# Mutating an antibody Fv against an SseB N-terminal domain-containing protein

The target is an SseB protein N-terminal domain-containing protein from Pseudomonadota.

Target sequence: MDEDQAKIIHALFSQPENIYSLLWWGDPEDNKINARSFIINGHDSIPIFAHESEAKSQIAGSGFEKDLVSVKPALLAAILQGMDYAILNPGGSRPIQFKTCAVAQYAENN

Starting Fv, with VH and VL each numbered sequentially: VH: QVQLVQSGAEVKKPGASVKVSCKASGYSFLEYEIHWVRQAPGQGLEWMGWIFILFKFTNFAQIFQGRVTLTRDTSISTAYMDLNRLKSDDTAVYYCARGGGLVDSSSSGRMDVWGAGTTVTVSS VL: DIQMTQSPSSLSASVGDRVTITCQASQDIGKYLNWYQQQPGKAPKLLIYDATSLQTGVPSRFSGSGSGTDFTFTISSLQPEDIGTYYCQQHETSATFGGGTKLEIK

A model of the two together, with the target as the first chain:
Amino acid sequence: MDEDQAKIIHALFSQPENIYSLLWWGDPEDNKINARSFIINGHDSIPIFAHESEAKSQIAGSGFEKDLVSVKPALLAAILQGMDYAILNPGGSRPIQFKTCAVAQYAENN
Amino acid sequence: QVQLVQSGAEVKKPGASVKVSCKASGYSFLEYEIHWVRQAPGQGLEWMGWIFILFKFTNFAQIFQGRVTLTRDTSISTAYMDLNRLKSDDTAVYYCARGGGLVDSSSSGRMDVWGAGTTVTVSS
Amino acid sequence: DIQMTQSPSSLSASVGDRVTITCQASQDIGKYLNWYQQQPGKAPKLLIYDATSLQTGVPSRFSGSGSGTDFTFTISSLQPEDIGTYYCQQHETSATFGGGTKLEIK
Repeated sequence: MDEDQAKIIHALFSQPENIYSLLWWGDPEDNKINARSFIINGHDSIPIFAHESEAKSQIAGSGFEKDLVSVKPALLAAILQGMDYAILNPGGSRPIQFKTCAVAQYAENN
Repeated sequence: QVQLVQSGAEVKKPGASVKVSCKASGYSFLEYEIHWVRQAPGQGLEWMGWIFILFKFTNFAQIFQGRVTLTRDTSISTAYMDLNRLKSDDTAVYYCARGGGLVDSSSSGRMDVWGAGTTVTVSS
Repeated sequence: DIQMTQSPSSLSASVGDRVTITCQASQDIGKYLNWYQQQPGKAPKLLIYDATSLQTGVPSRFSGSGSGTDFTFTISSLQPEDIGTYYCQQHETSATFGGGTKLEIK
């Protein structure tokens, strides 16, 4: 884990009342995981937004607006289990793609 | 059927810009990347960058940073590649290709559908 | 940047021959390597993805192997329609093509 990724992971998970936005996936009749992911930059990646307004801006007119959900860090950490990558703020000024194993390492230290 | 249809050949002067279009059909355009790859005469393939269509999320090869802009218009399922400050060594065939896609076990990091290419000639 | 070194740069073989092409990555790319064929005058075509997986519709005489830094592409019995240039491409980070291998039929 490089220093920038470690700082981002700490910022995401150090404040338990923070709210993050992601895209929900699944029919209520499905048993699949709830977070929607995409193959981005060659890897299965969950898009995550630090602010709901940025998420809405990026998906405006796409039809994914109804899939937007808000989660706290504890649920986000659970969602990221079993995934390869996440991308913080895709389409923003400083998007960061990181391996989800870094979240498990942070959780072990806290 | 899945298809990428590119705009026609272009002849440009050094210092000009070119905009190549890539119209997608037959699949969920929003959920895939479009890659841009060029090939100079007698040379190999050179990756330029990708755009993930749903988001305004792009990545570029280092040598193209600052010269290439990748955009899309989702209302007409079309991706665009703009290359500015053209030089004679930008003469090449420019391809678009679909990459990425919906997450399942068979969709990972591959360029599985290609356009036919757009010839751009840069001459004085 | 990840460099891809492809060997040989060209080769000539007869129908029925086994053909082997190699790629070496400048750093560990796991399984994230694809193989493409480009026939004269045509766009590239994906043959093998993620080192070993055969793309739908591709004949079984084409295969790939390897992981990490060393990768091999094989045509078990060369056919006349296999003429063209073959490229490896990594996708561990961004994308990088190898220099290509021009395959001619004797």

Every structure and every change in binding described here is a computed prediction, not a measurement.

## VH K56G

VH Lys56, in CDR-H2, hydrogen bonds through its backbone to target Gln58. Replacing it with glycine is predicted to destabilize the complex severely, and the starting design remains the running best.

The mutant cannot be placed reliably on the target, so there are no new contacts to read. Glycine could in principle make the same backbone bond, but its flexibility may loosen a loop that presents several hydrophobic side chains to the target.

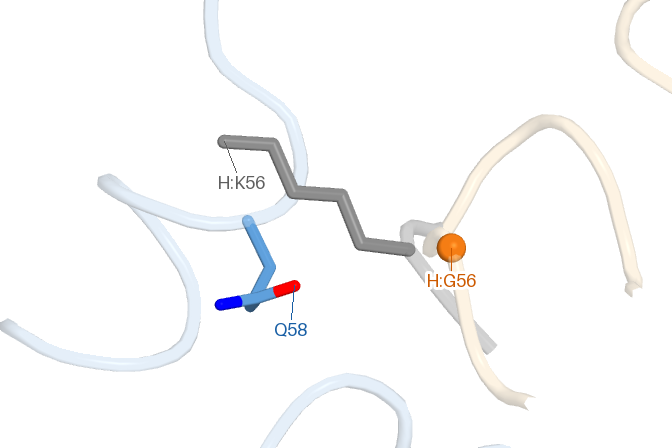
VH K56G beside target Gln58, with the old side chain in gray, the new residue in orange and the target in blue. Here and below, any dashes link polar atoms that lie close in one sampled model; the text follows the consensus of the predictions, so the two can differ.

## VH G109H

This mutation puts histidine at VH Gly109, a CDR-H3 residue that only grazes target Ile39 and Gly42. Predicted affinity falls sharply, and glycine stays.

Again no dependable binding mode emerges. Light contact need not mean spare room: an imidazole ring may not fit here, or the loop may need a backbone conformation that favors glycine.

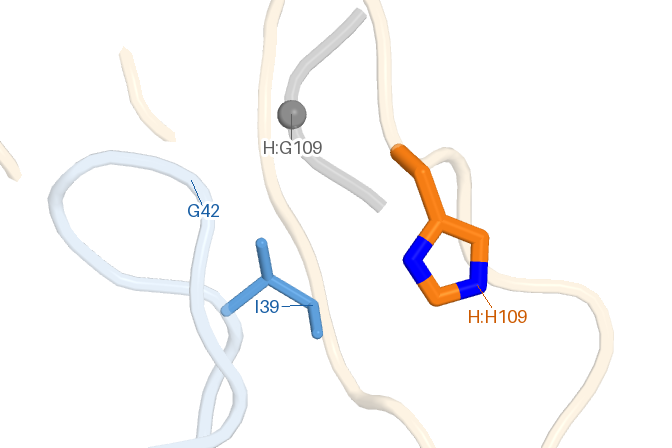
VH G109H, superimposed on the earlier design's pose, with target Ile39 and Gly42.

## VH F57T

VH Phe57 lies against target Ile40, Ile87, Pro90 and Pro95. Exchanging its ring for threonine is expected to enhance affinity, and this mutant becomes the running best.

Thr57 hydrogen bonds to the backbone of target Pro90. Elsewhere, VH Phe55 gains contact with target Phe38 and Ile40, and VL His91 gains a hydrogen bond to the backbone of target Gly42. The smaller side chain probably satisfies a polar group amid this hydrophobic patch while letting the Fv settle more closely.

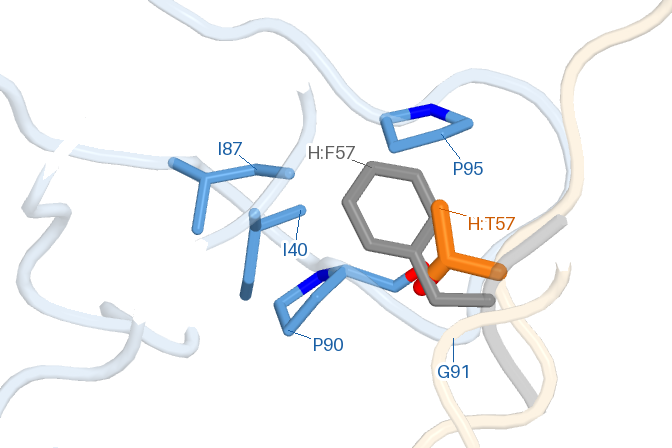
VH F57T among target Ile40, Ile87, Pro90, Gly91 and Pro95.

## VH L102I

VH Leu102, in CDR-H3, has no persistent contact with the target. Its isomer isoleucine is predicted to improve binding and is carried forward with Thr57.

Ile102 makes no lasting contact either, so the interface does not explain the gain. Branching at the beta carbon might restrict the loop in a useful way.

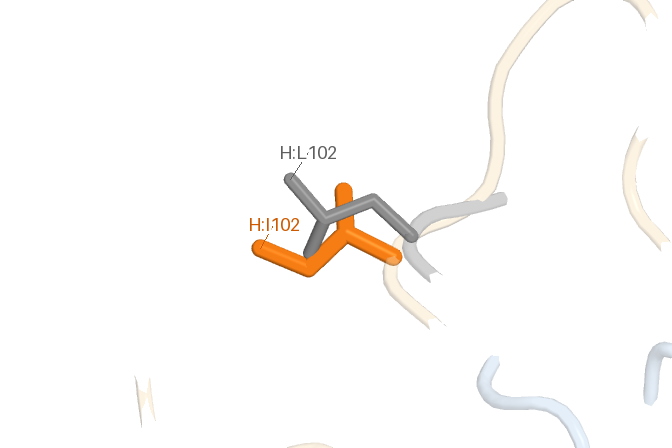
VH L102I, with no target residue near enough to be drawn.

## VH L30I + VL H91F

VH Leu30, which touches target Ser62, becomes isoleucine, and VL His91 becomes phenylalanine. The histidine rests against target Gly42 and hydrogen bonds to its backbone, while its own backbone bonds to target His43. The pair is expected to reduce affinity and is dropped.

VH Ile30 reaches target Phe64 as well as Ser62. VL Phe91 keeps the histidine's other contacts but cannot make the side-chain bond to Gly42. That loss is a plausible cause, although this mutant cannot separate the two mutations.

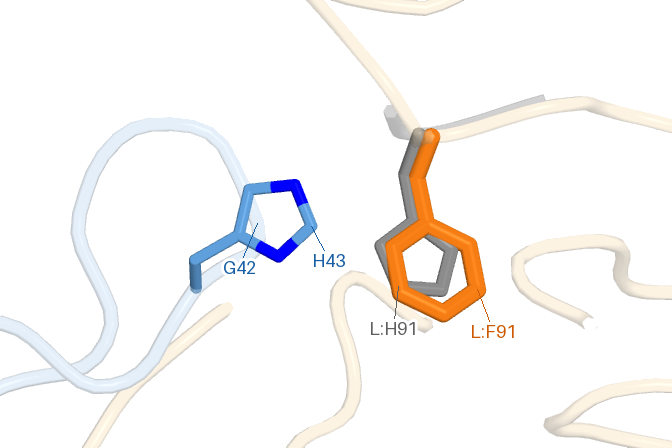
The VL H91F mutation of this pair, with target Gly42 and His43.

## VH G99L + VL H91F

Here the replacement of VL His91, the partner of target Gly42 and His43, comes with leucine at VH Gly99, which has no regular target contact. Predicted affinity is essentially unchanged, and the running best stands.

VH Leu99 brushes target Ile39 and Gly42, and the backbone of VH Asp104 gains a hydrogen bond to target Asp44. VL Phe91 still touches Gly42, but the bonds to Gly42 and His43 are gone. A gain in CDR-H3 may be offsetting a loss in CDR-L3.

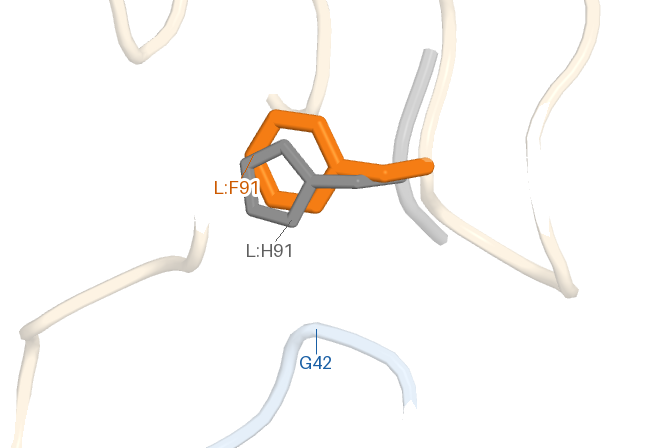
VL H91F beside target Gly42, in the mutant that also carries VH G99L.

## VL H91F

Now VL His91, with its bonds to target Gly42 and His43, is the only residue changed. Phenylalanine is predicted to impair binding greatly, so histidine is retained.

The new ring still lies against Gly42 and the backbone bond to His43 survives, leaving the side-chain hydrogen bond as the evident loss. Covering a polar backbone group without giving it a partner is probably costly. Both earlier pairs fare better than this, suggesting that their VH mutations compensate.

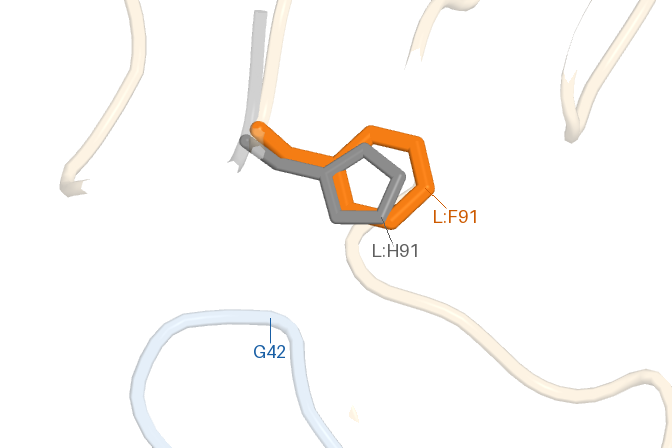
VL H91F alone, next to target Gly42.

## VH R110G + VL H91F

VH Arg110, a CDR-H3 residue with no sustained target contact, becomes glycine, while phenylalanine again replaces the VL His91 that bonds to target Gly42. The combination is predicted to destabilize the complex and is not kept.

VH Gly110 does not engage the target, and VL Phe91 merely rests on Gly42. The penalty is smaller than for H91F alone, which hints that removing the arginine helps, though the contacts do not show how.

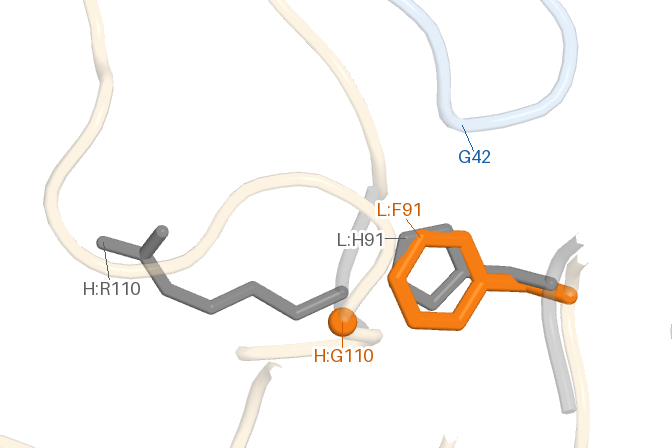
VL H91F and VH R110G, shown with target Gly42.

## VH E33P + VH F52Y

VH Glu33 lies against target Ile40 and hydrogen bonds to the backbone of target Asn41, while VH Phe52 covers target Phe38 and Ile40. With proline and tyrosine in their respective places, predicted affinity falls steeply, and neither is adopted.

The model finds no convincing arrangement for this complex. Proline removes a hydrogen-bonding side chain and constrains the backbone, and tyrosine brings a hydroxyl to a nonpolar surface. Either or both could be responsible.

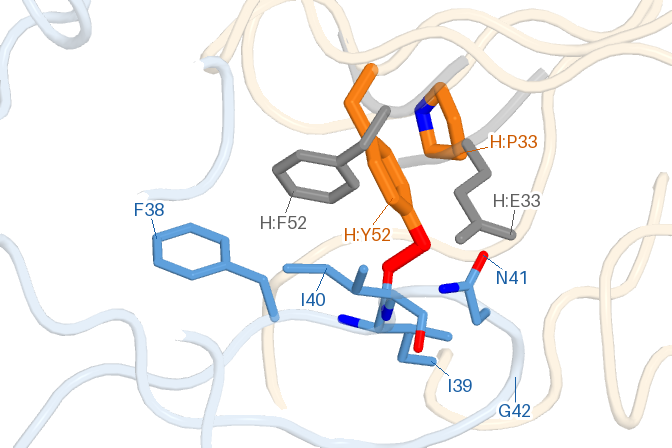
VH E33P and F52Y along the target segment from Phe38 to Gly42.

## VH F55Y + VL Y32W

VH Phe55 nestles among target Phe38, Ile40, Pro47, Phe49 and Pro90, and VL Tyr32 leans on target His43. Enlarging them to tyrosine and tryptophan, respectively, is expected to reduce affinity, leaving the running best as it is.

Both new rings touch the same residues as before, so the contacts offer no clear explanation. Burying a hydroxyl in the hydrophobic pocket around VH position 55 could be unfavorable, but the bulkier tryptophan may also contribute.

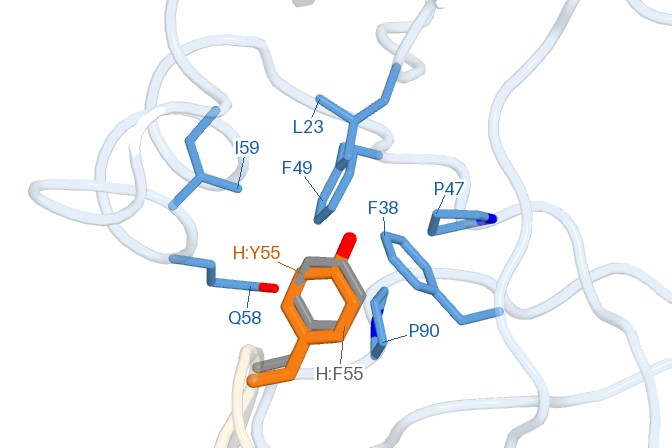
VH F55Y surrounded by target residues including Phe38, Pro47, Phe49, Ile59 and Pro90.

## VH E31I + VH F52L

Isoleucine replaces VH Glu31, which contacts target Phe38 and Phe64, and leucine replaces VH Phe52, which contacts target Phe38 and Ile40. This mutant is predicted to destabilize the complex markedly and is discarded.

Its modelled position is too uncertain for contacts to be assigned. Both mutations alter the surface that meets Phe38, so shape may matter there more than hydrophobicity alone.

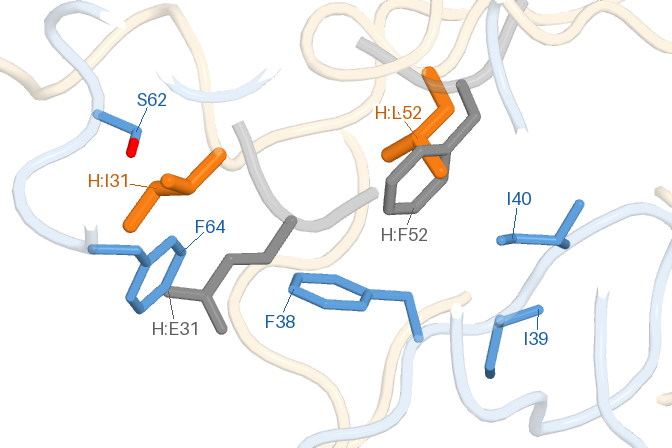
VH E31I and F52L with target Phe38, Ile39, Ile40, Ser62 and Phe64.

## VH L30I

VH Leu30, the neighbor of target Ser62, is now changed to isoleucine on its own. Predicted binding stays about the same, and the running best keeps leucine.

Ile30 again adds target Phe64 to its contact with Ser62. Apparently that extra contact is worth little in this background.

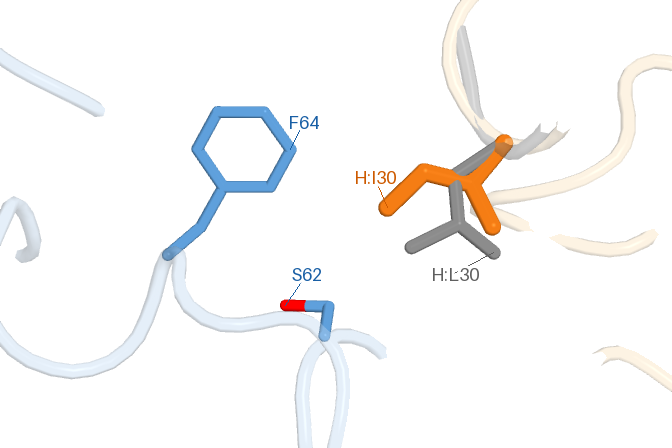
VH L30I beside target Ser62 and Phe64.

## VH L30I + VH G99L

This mutant combines isoleucine at VH Leu30, next to target Ser62, with leucine at VH Gly99, which has no consistent target partner. Predicted affinity rises, and both mutations enter the running best.

Ile30 touches target Ser62 and Phe64, Leu99 skims target Ile39 and Gly42, and the backbone bond from VH Asp104 to target Asp44 reappears. Since L30I alone is neutral and G99L earlier offsets VL H91F, leucine is the likelier contributor, perhaps by filling space at the base of CDR-H3. It is not tested alone, however, and the two may cooperate.

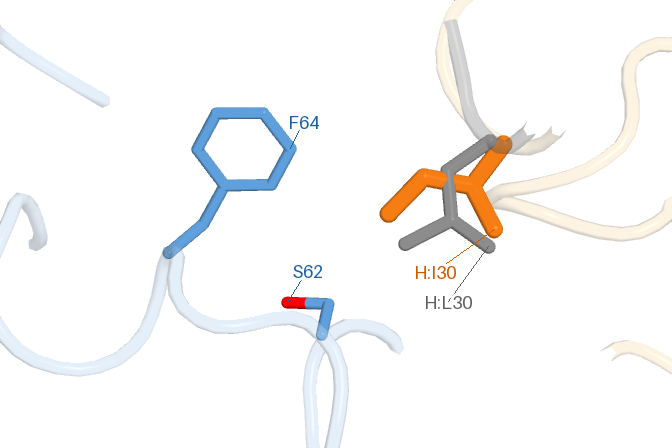
VH L30I with target Ser62 and Phe64, in the mutant that also carries VH G99L.

## VH R110G

VH Arg110 still has no stable contact with the target. Changing it to glycine, this time with VL His91 intact, is predicted to stabilize the complex, and the mutant becomes the running best.

Gly110 itself stays out of contact, but VH Ile102 now lies along target Ser37, Phe38 and Ile39. The backbone hydrogen bonds from VH Asp104 to target Asp44 and from VH Gly109 to target Gly42 are lost. Glycine seems to let CDR-H3 rearrange, trading those bonds for closer nonpolar packing.

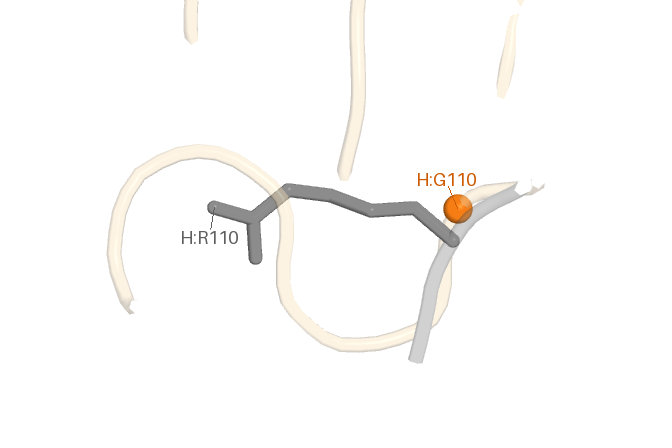
VH R110G, with no target residue within drawing distance.

## VH T57S + VL H91Y

VH Thr57 bonds to the backbone of target Pro90 and touches both that proline and target Pro95, while VL His91 bonds to target Gly42 and His43. Substituting serine and tyrosine, respectively, is expected to reduce affinity drastically, and neither is carried forward.

Ser57 bonds to the backbone of target Gly91 instead and gives up the proline contacts. VL Tyr91 lies against Gly42 and His43 and keeps the backbone bond to His43, but loses the bond to Gly42. This echoes H91F, although losing the threonine methyl may add to the damage.

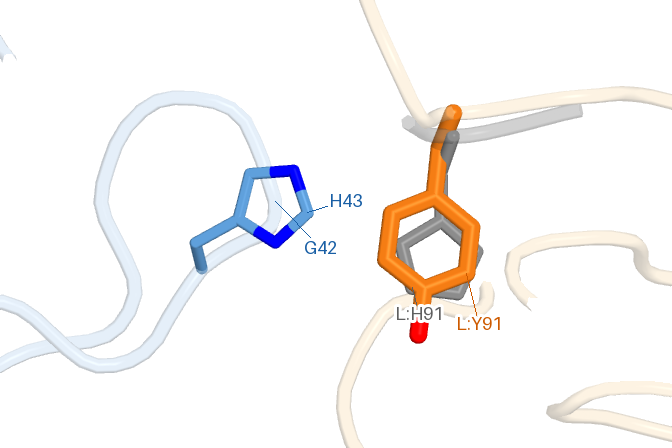
The VL H91Y mutation of this pair, with target Gly42 and His43.

## VH F52Y + VH I102V

VH Phe52, against target Phe38 and Ile40, becomes tyrosine. VH Ile102, now in contact with target Ser37, Phe38, Ile39 and Asp44, is shortened to valine. Together they are predicted to impair binding, so the running best holds.

Tyr52 adds a contact with Ile39, but Val102 scarcely reaches Ser37, Phe38 and Ile39, and VH Glu31 loses its contact with Phe38. Looser packing along this stretch is a likely cause, though it cannot be assigned to one mutation.

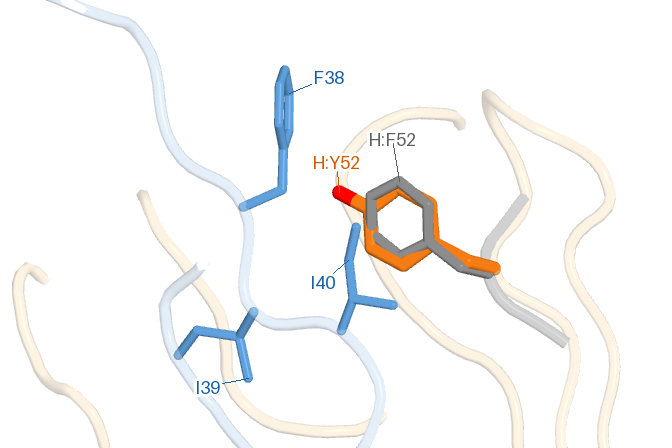
VH F52Y with target Phe38, Ile39 and Ile40.

## The final design: VH L30I + F57T + G99L + L102I + R110G

The best design overall carries these five VH mutations and an unchanged VL. It is predicted to bind far better than the starting Fv, and its interface is modelled with confidence.

Final sequence: VH: QVQLVQSGAEVKKPGASVKVSCKASGYSFIEYEIHWVRQAPGQGLEWMGWIFILFKTTNFAQIFQGRVTLTRDTSISTAYMDLNRLKSDDTAVYYCARLGGIVDSSSSGGMDVWGAGTTVTVSS VL: DIQMTQSPSSLSASVGDRVTITCQASQDIGKYLNWYQQQPGKAPKLLIYDATSLQTGVPSRFSGSGSGTDFTFTISSLQPEDIGTYYCQQHETSATFGGGTKLEIK

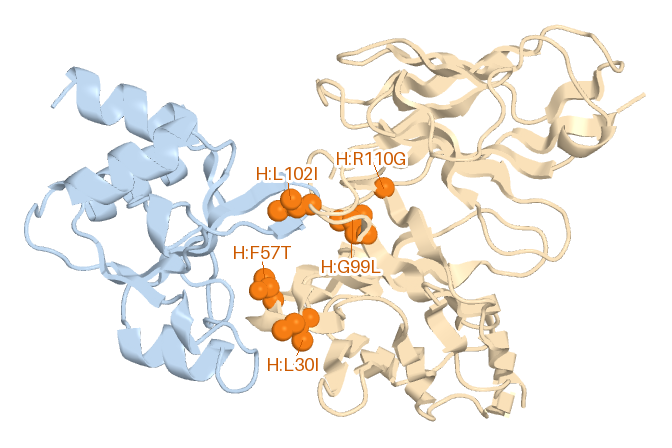
The final complex, with the target in pale blue, the Fv in pale orange and the side chains that differ from the start as orange spheres.

## What the predictions favor against this target

The predictions favor a close hydrophobic fit around target Phe38, Ile39 and Ile40. VH Trp50, Phe52, Leu54 and Phe55 supply much of it, with Phe55 also reaching target Pro47, Phe49 and Pro90. Aliphatic side chains at VH 99 and 102 extend the packing, apparently helped by glycine at VH 110, while VH Ile30 and Glu31 cover target Phe64.

They also favor polar partners for the target's loop backbone: VH Glu33 for target Asn41, VL His91 for target Gly42, and a small hydroxyl-bearing threonine at VH 57 for target Pro90. The backbones of VL Glu92 and Ser94 add bonds to target His43 and Asn41, respectively, and VL Tyr32 rests against His43.

The clearest things to avoid are phenylalanine at VL 91, glycine at VH 56 and histidine in place of VH Gly109. Changes at VH 31, 33, 52 and 55 and at VL 32, like serine at VH 57 and tyrosine at VL 91, are disfavored only as parts of pairs, so their individual costs are uncertain. Overall, the predictions favor preserving the aromatic core and the hydrogen bonds to the target's loops while adjusting CDR-H3, including residues that do not themselves touch the target.